The starting design was a 67-residue helical minibinder, modelled against thiosulfate:glutathione sulfurtransferase from Saccharomycetaceae.

Target sequence: MWKAVMNAWNGTESQSKNVSNIQSYSFEDMKRIVGKHDPNVVLVDVREPSEYSIVHIPASINVPYRSHPDAFALDPLEFEKQIGIPKPDSAKELIFYCASGKRGGEAQKVASSHGYSNTSLYPGSMNDWVSHGGDKLDL

Starting binder sequence: PPLPPRERERERERELPEAIQSIYYKKVLFLETIRDEGIPLSPREIAAALEEMARRDLERERERIYQ

Predicted structure:
Amino acid sequence: MWKAVMNAWNGTESQSKNVSNIQSYSFEDMKRIVGKHDPNVVLVDVREPSEYSIVHIPASINVPYRSHPDAFALDPLEFEKQIGIPKPDSAKELIFYCASGKRGGEAQKVASSHGYSNTSLYPGSMNDWVSHGGDKLDL
Amino acid sequence: PPLPPRERERERERELPEAIQSIYYKKVLFLETIRDEGIPLSPREIAAALEEMARRDLERERERIYQ
């Protein structure tokens, strides 16, 4: 019983700290992350396909938030059916971005509530990436 | 050593189209952003904003390239 109480307290406080201490990345952080090609890190562009197809961060996957706001709540079979790619392994770090950061923050909340314990944000998103010339880099 | 004059001219010719491409991306991102934020701009206001953004960015890129 005592261990169960301590686990509930630690889980609640840890979850609360995760919400208040969500890792946010700068442009320089993102440039380093993209160039590293770490297979345990997944960049998630939550813009719609028409936005993604024009320009996106290299190696990112597209999980459209507006058309599929509950995508990360879907089980893996339904996720792949609706989104067209395999659902990322729950152990990976997911870094969310969009155009301005708003959709990315919302998508991160869905994922963190559905089995993804390591979620992060690029709040500057595509606006920041392009403004720093990221679209011109060969990464 | 510095590039030959002809090679430097070709380098500049490549950089200007890339600057125009980046301006295009910024225009698209502006439209995506105002939609997400629900900013109530008229079509005329949107066009004016896009033209001003392009003008400022192209001037900045030209200054960077030709310093």

The binder's first helix lay across a mixed surface. Its Tyr24, Tyr25 and Val28 gathered around target Ile54, while its Leu29 rested against target Ala99, Met126, Asn127 and Val130. Binder Ser22 and Thr33 hydrogen-bonded to target Asp135 and Asn127, respectively. Further along, binder Glu32, Arg35 and Asp36 faced a charged region that included target Arg47, Glu51, Arg66 and Arg103.

Every structure and verdict on binding here came from computation, not experiment. Each step mutated the reference, meaning the best design so far.

## Step 1: D36W

D36W ranked worse than the starting design. Binder Asp36 had formed salt bridges with target Arg66 and Arg103 and a backbone hydrogen bond with target Lys102. The tryptophan variant could not be placed reliably, plausibly because a bulky, neutral ring cannot replace a carboxylate between two arginines.

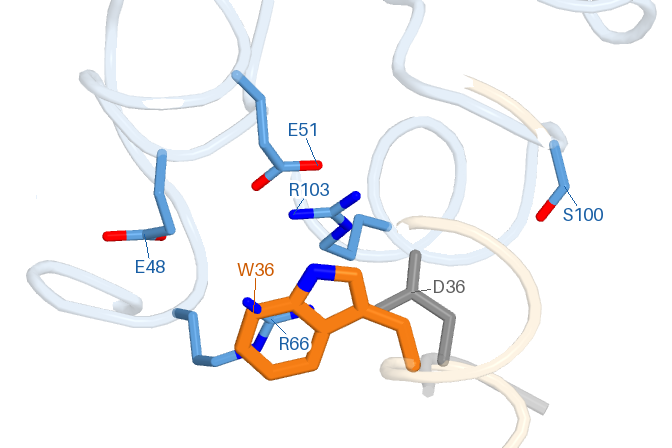
D36W laid onto the earlier pose, with the old side chain gray, the new one orange and target residues, including Arg66 and Arg103, blue. Dashes in these pictures mark polar contacts in a single prediction; only those that persist from model to model count as bonds in the text.

## Step 2: R35Q

R35Q was predicted to be very harmful. Binder Arg35 had lain against target Arg66 despite their shared positive charge, and with glutamine no convincing complex emerged. Arginines can stack on one another, so the pairing may have been useful, though this hardly explained the size of the loss.

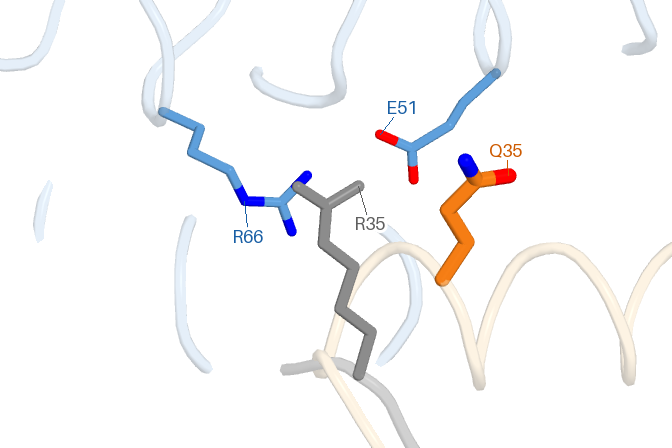
R35Q overlaid on the earlier pose beside target Glu51 and Arg66.

## Step 3: S22R/E37Y

The pair S22R/E37Y scored far below the reference. Binder Ser22 had hydrogen-bonded to target Asp135, while binder Glu37 had only grazed target Ser100 and Lys102. The variant had no dependable pose, and this step alone could not separate the two mutations.

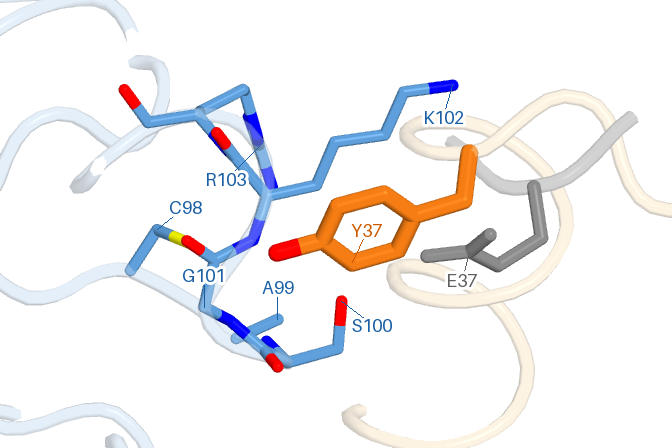
E37Y laid onto the earlier pose near target Ser100, Lys102 and Arg103.

## Step 4: S22R

On its own, S22R ranked better and became the reference. Binder Arg22 gave up the hydrogen bond to target Asp135 and lay against target Val130. Binder Lys26 left that valine and, along with binder Ile23 and Lys27, gained contact with target Trp9. The benefit may have come from this extra packing around the tryptophan. The result also pointed to E37Y as the damaging mutation in step 3, at least alongside S22R.

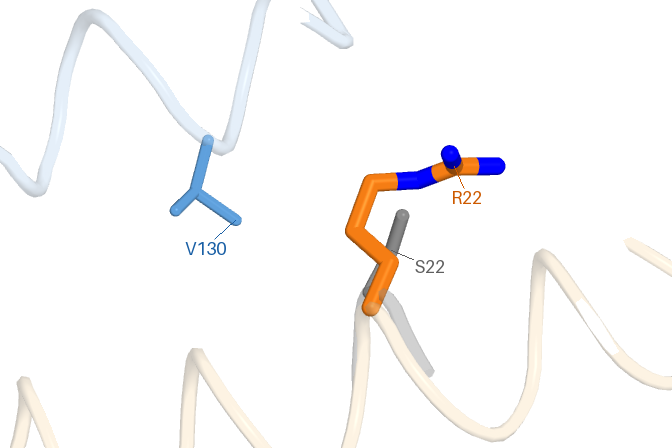
S22R beside target Val130, with the old binder laid onto the new pose.

## Step 5: K27A/M53F

K27A/M53F was predicted to be harmless but no improvement, so the reference stood. Binder Ala27 still touched target Trp9. On the binder's second helix, Phe53 kept methionine's contacts with target Trp2, Met6 and Trp9 and added Val5, while binder Leu41 lost target Met1. These small changes may have offset one another.

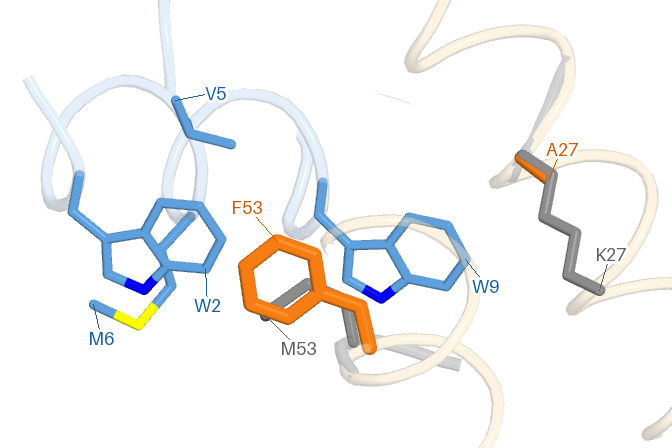
K27A/M53F with target Trp2, Val5, Met6 and Trp9.

## Step 6: L29V/F30N

With L29V/F30N, the design was far less likely to bind, by the model. Binder Leu29 had reached target Ala99, Met126, Asn127 and Val130, and binder Phe30 had covered target Val5, Ala8 and Trp9. No reliable placement remained. Shortening one side chain and making its neighbour polar probably removed too much hydrophobic surface, though neither change was tested alone.

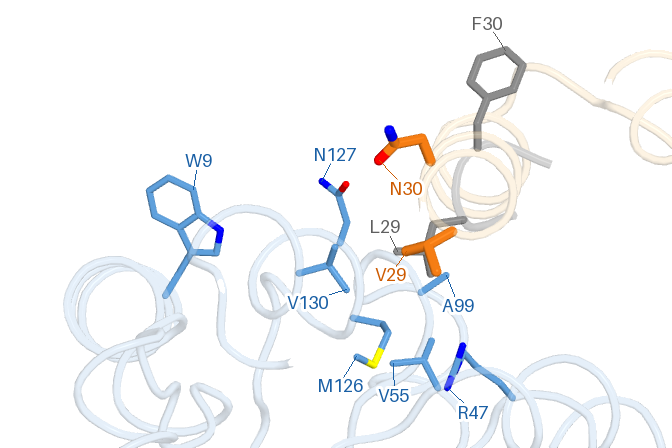
L29V/F30N among target residues including Trp9, Ala99, Met126 and Val130.

## Step 7: L29R/M53V

L29R/M53V ranked far worse than the reference, and its position on the target was uncertain. Arginine would have brought a charge into the largely nonpolar site around target Met126 and Val130. Valine may have fallen short of target Trp2, Met6 and Trp9, which binder Met53 had reached. Either mutation could have been responsible.

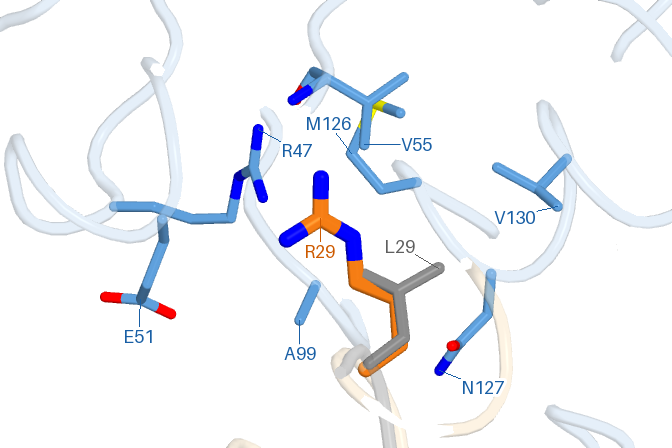
L29R overlaid on the earlier pose near target Ala99, Met126, Asn127 and Val130.

## Step 8: L29I/M53L

L29I/M53L scored above the reference and was carried forward along with S22R. Binder Ile29 kept target Met126, Asn127 and Val130 but lost Ala99, and binder Leu53 kept target Met6 and Trp9 but lost Trp2. These contacts did not explain the gain. Both positions stayed hydrophobic and similar in size, so a subtler improvement in fit was possible.

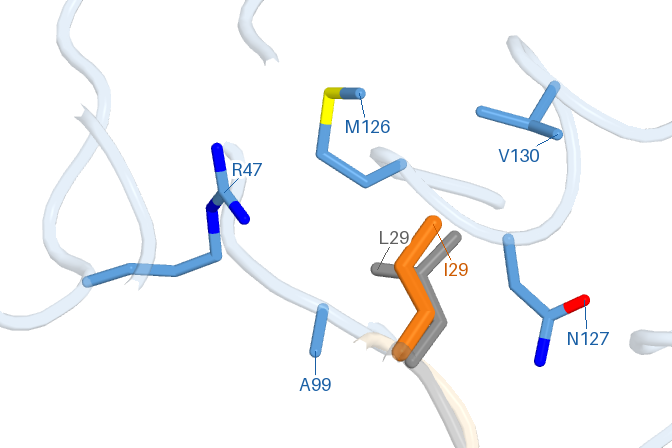
L29I with target Arg47, Ala99, Met126, Asn127 and Val130.

## Step 9: R22N/L53N

R22N/L53N ranked about level with the reference and was not kept. Binder Asn22 hydrogen-bonded to target Asp135 and the backbone of target Val130, and binder Lys26 returned to that valine. Binder Asn53 held target Trp9 but lost Met6, while binder Glu32 and Leu41 lost target Ala99 and Met1, respectively. New hydrogen bonds may have compensated for reduced packing.

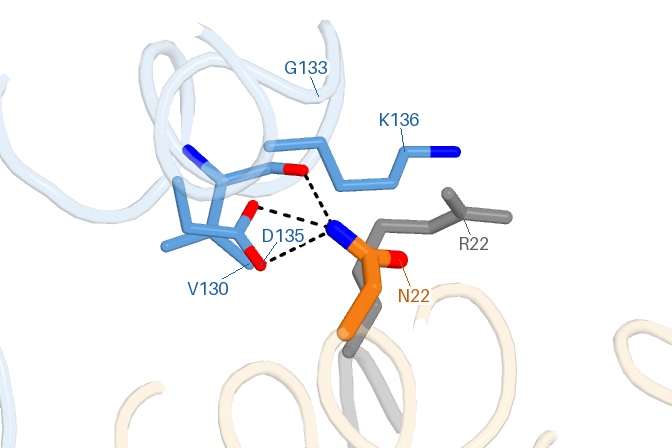
R22N with target Val130, Gly133, Asp135 and Lys136.

## Step 10: Y25I/K27V

Y25I/K27V was predicted to be harmful. Binder Ile25 retained target Val55 and Val130 but lacked tyrosine's reach to Ile54 and Asp135, while binder Val27 still met target Trp9. Binder Arg22 exchanged its packing on target Val130 for a hydrogen bond to that residue's backbone and a salt bridge with target Asp135. It also touched target Lys136, which binder Glu18 lost. Two added beta-branched residues may have strained the helix, but the contacts did not settle the cause.

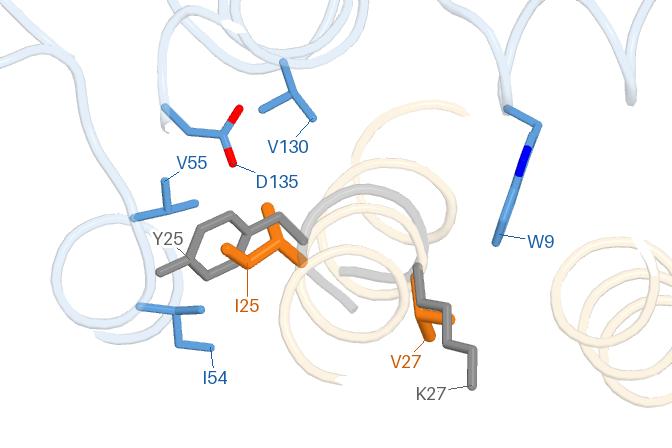
Y25I/K27V with target Trp9, Ile54, Val55, Val130 and Asp135.

## Step 11: Y25T

Y25T scored about the same as the reference, which stayed in place. Binder Thr25 kept target Val55 and Val130 and lost Ile54 and Asp135. Binder Tyr24 also left target Ile54, and binder Glu18 left target Lys136. The ring at position 25 thus seemed dispensable, making its loss alone an unlikely explanation for step 10.

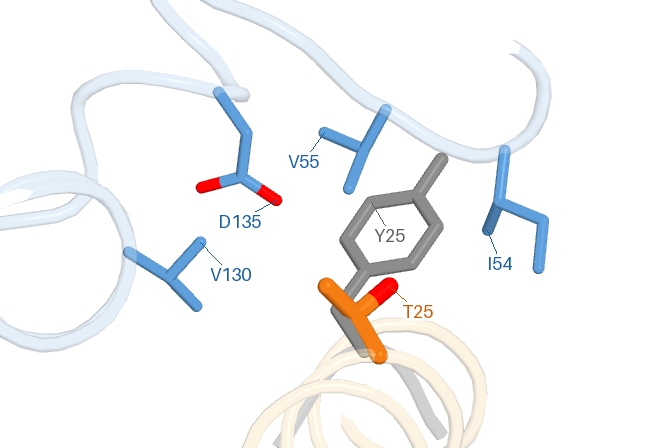
Y25T beside target Ile54, Val55, Val130 and Asp135.

## Step 12: P4S/P17A

P4S/P17A made the design more likely to bind, by the model, and both mutations entered the reference. Neither binder position had a lasting contact with the target before or after, so contacts offered no explanation. Position 4 lay in a loop and position 17 in the first helix. Alanine may have steadied that helix by supplying the backbone NH that proline lacks, but its effect was not isolated.

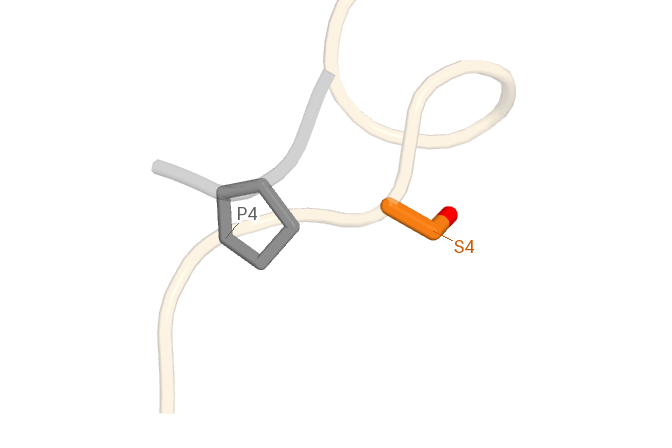
P4S with the old binder laid onto the new pose and no target residue near enough to draw.

## Step 13: E32Y/D36Y

E32Y/D36Y fell far below the reference. Binder Glu32, though close to the like-charged target Glu51, had formed a salt bridge with target Arg66, and binder Asp36 had paired with target Arg66 and Arg103. The variant found no trustworthy pose. As in step 1, aromatic bulk appeared to be a poor substitute for negative charge here.

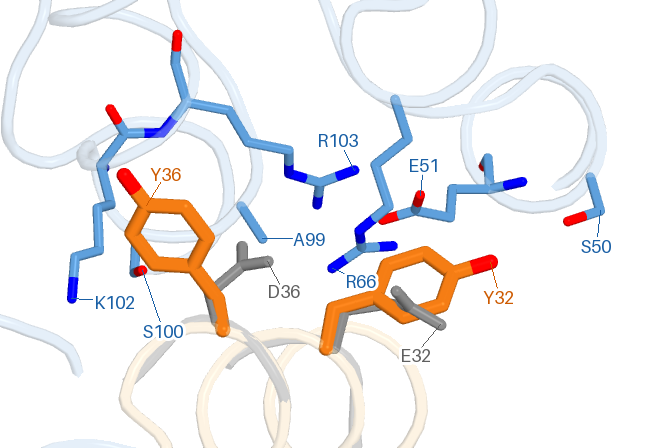
E32Y/D36Y laid onto the earlier pose near target Glu51, Arg66, Lys102 and Arg103.

## Step 14: E18R/R35G

The double mutation E18R/R35G ranked worse. Binder position 18 only brushed target Lys136 with either side chain, whereas binder Gly35 lost arginine's contact with target Arg66. That loss, together with glycine's flexibility in a helix, was a plausible cause and agreed with step 2, although the charge reversal at position 18 could have contributed.

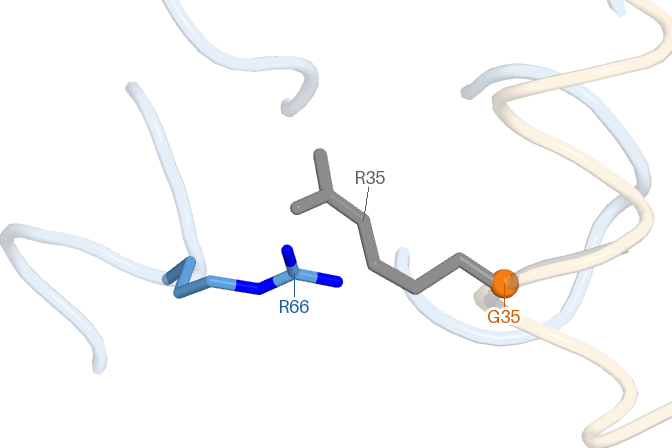
R35G beside target Arg66.

## Step 15: L53M

The reversion L53M was predicted to be harmful. In this reference binder Leu53 touched target Trp2, Met6 and Trp9, and methionine did the same, with binder Glu52 even gaining target Trp2. The contacts did not account for the drop. Still, this single change favored leucine over methionine and suggested that M53L had contributed in step 8.

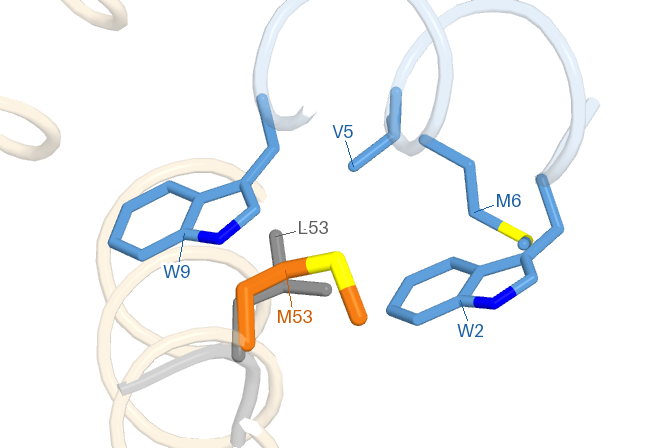
L53M with target Trp2, Val5, Met6 and Trp9.

## Step 16: K26P/R56N

By the model, K26P/R56N was far less likely to bind. Binder Lys26 had rested on target Trp9, while binder Arg56 had only skimmed target Trp2. The variant could not be docked with confidence. A proline within the binding stretch of the helix was the likelier cause, since it breaks backbone hydrogen bonding, but it was not tested alone.

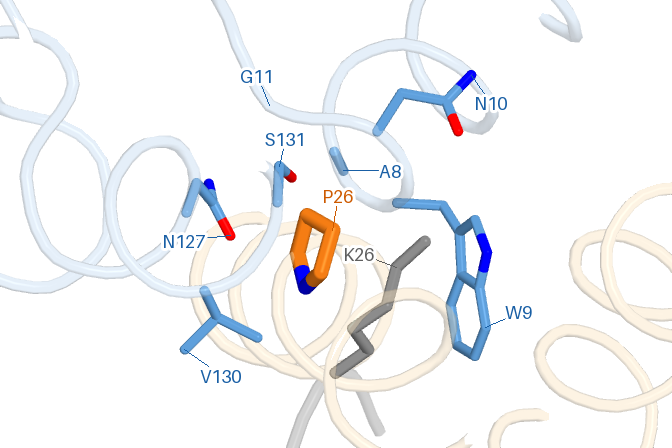
K26P overlaid on the earlier pose near target Trp9, Asn127 and Val130.

## Step 17: K27S/V28P

K27S/V28P ranked far worse, leaving the reference unchanged. Binder Lys27 had contacted target Trp9 and binder Val28 had contacted target Ile54, but the variant had no well-defined placement. Alanine and valine at position 27 had both allowed a pose, which made helix disruption by proline the more plausible explanation.

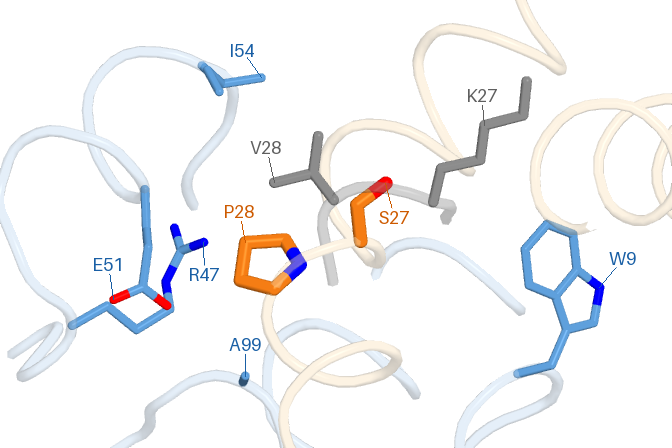
K27S/V28P laid onto the earlier pose near target Trp9, Glu51 and Ile54.

## The best design and what the target favored

The best design came from step 12 and carried P4S/P17A/S22R/L29I/M53L. It ranked far better than the start, and its interface was predicted with confidence.

Final binder sequence: PPLSPRERERERERELAEAIQRIYYKKVIFLETIRDEGIPLSPREIAAALEELARRDLERERERIYQ

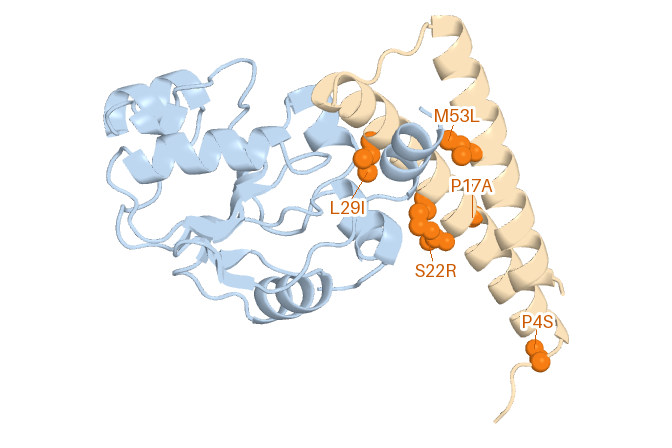
The whole final complex, with the target pale blue, the binder pale orange and side chains that differ from the start as orange spheres.

The predictions favored an unbroken first helix with a hydrophobic centre: binder Ile29 against target Met126, Asn127 and Val130, and binder Phe30 against target Val5, Ala8 and Trp9. That tryptophan was also surrounded by binder Lys26, Lys27, Leu53 and Asp57. Leucine was preferred to methionine at binder position 53, and arginine to serine at position 22, though asparagine at both together was tolerated. Binder Tyr24 and Val28 covered target Ile54, while binder position 25 accepted threonine in place of its ring.

At the charged region, the predictions favored keeping acidic residues at binder positions 32 and 36, facing target Arg66 and Arg103, with the clearest evidence for Asp36. They also favored binder Arg35 despite its like-charged neighbour, and disfavored replacing the acids with aromatics. On the evidence of paired mutations, the other binder changes to avoid were tyrosine at 37, charge or reduced hydrophobic bulk at 29 and 30, and proline within the binding helix.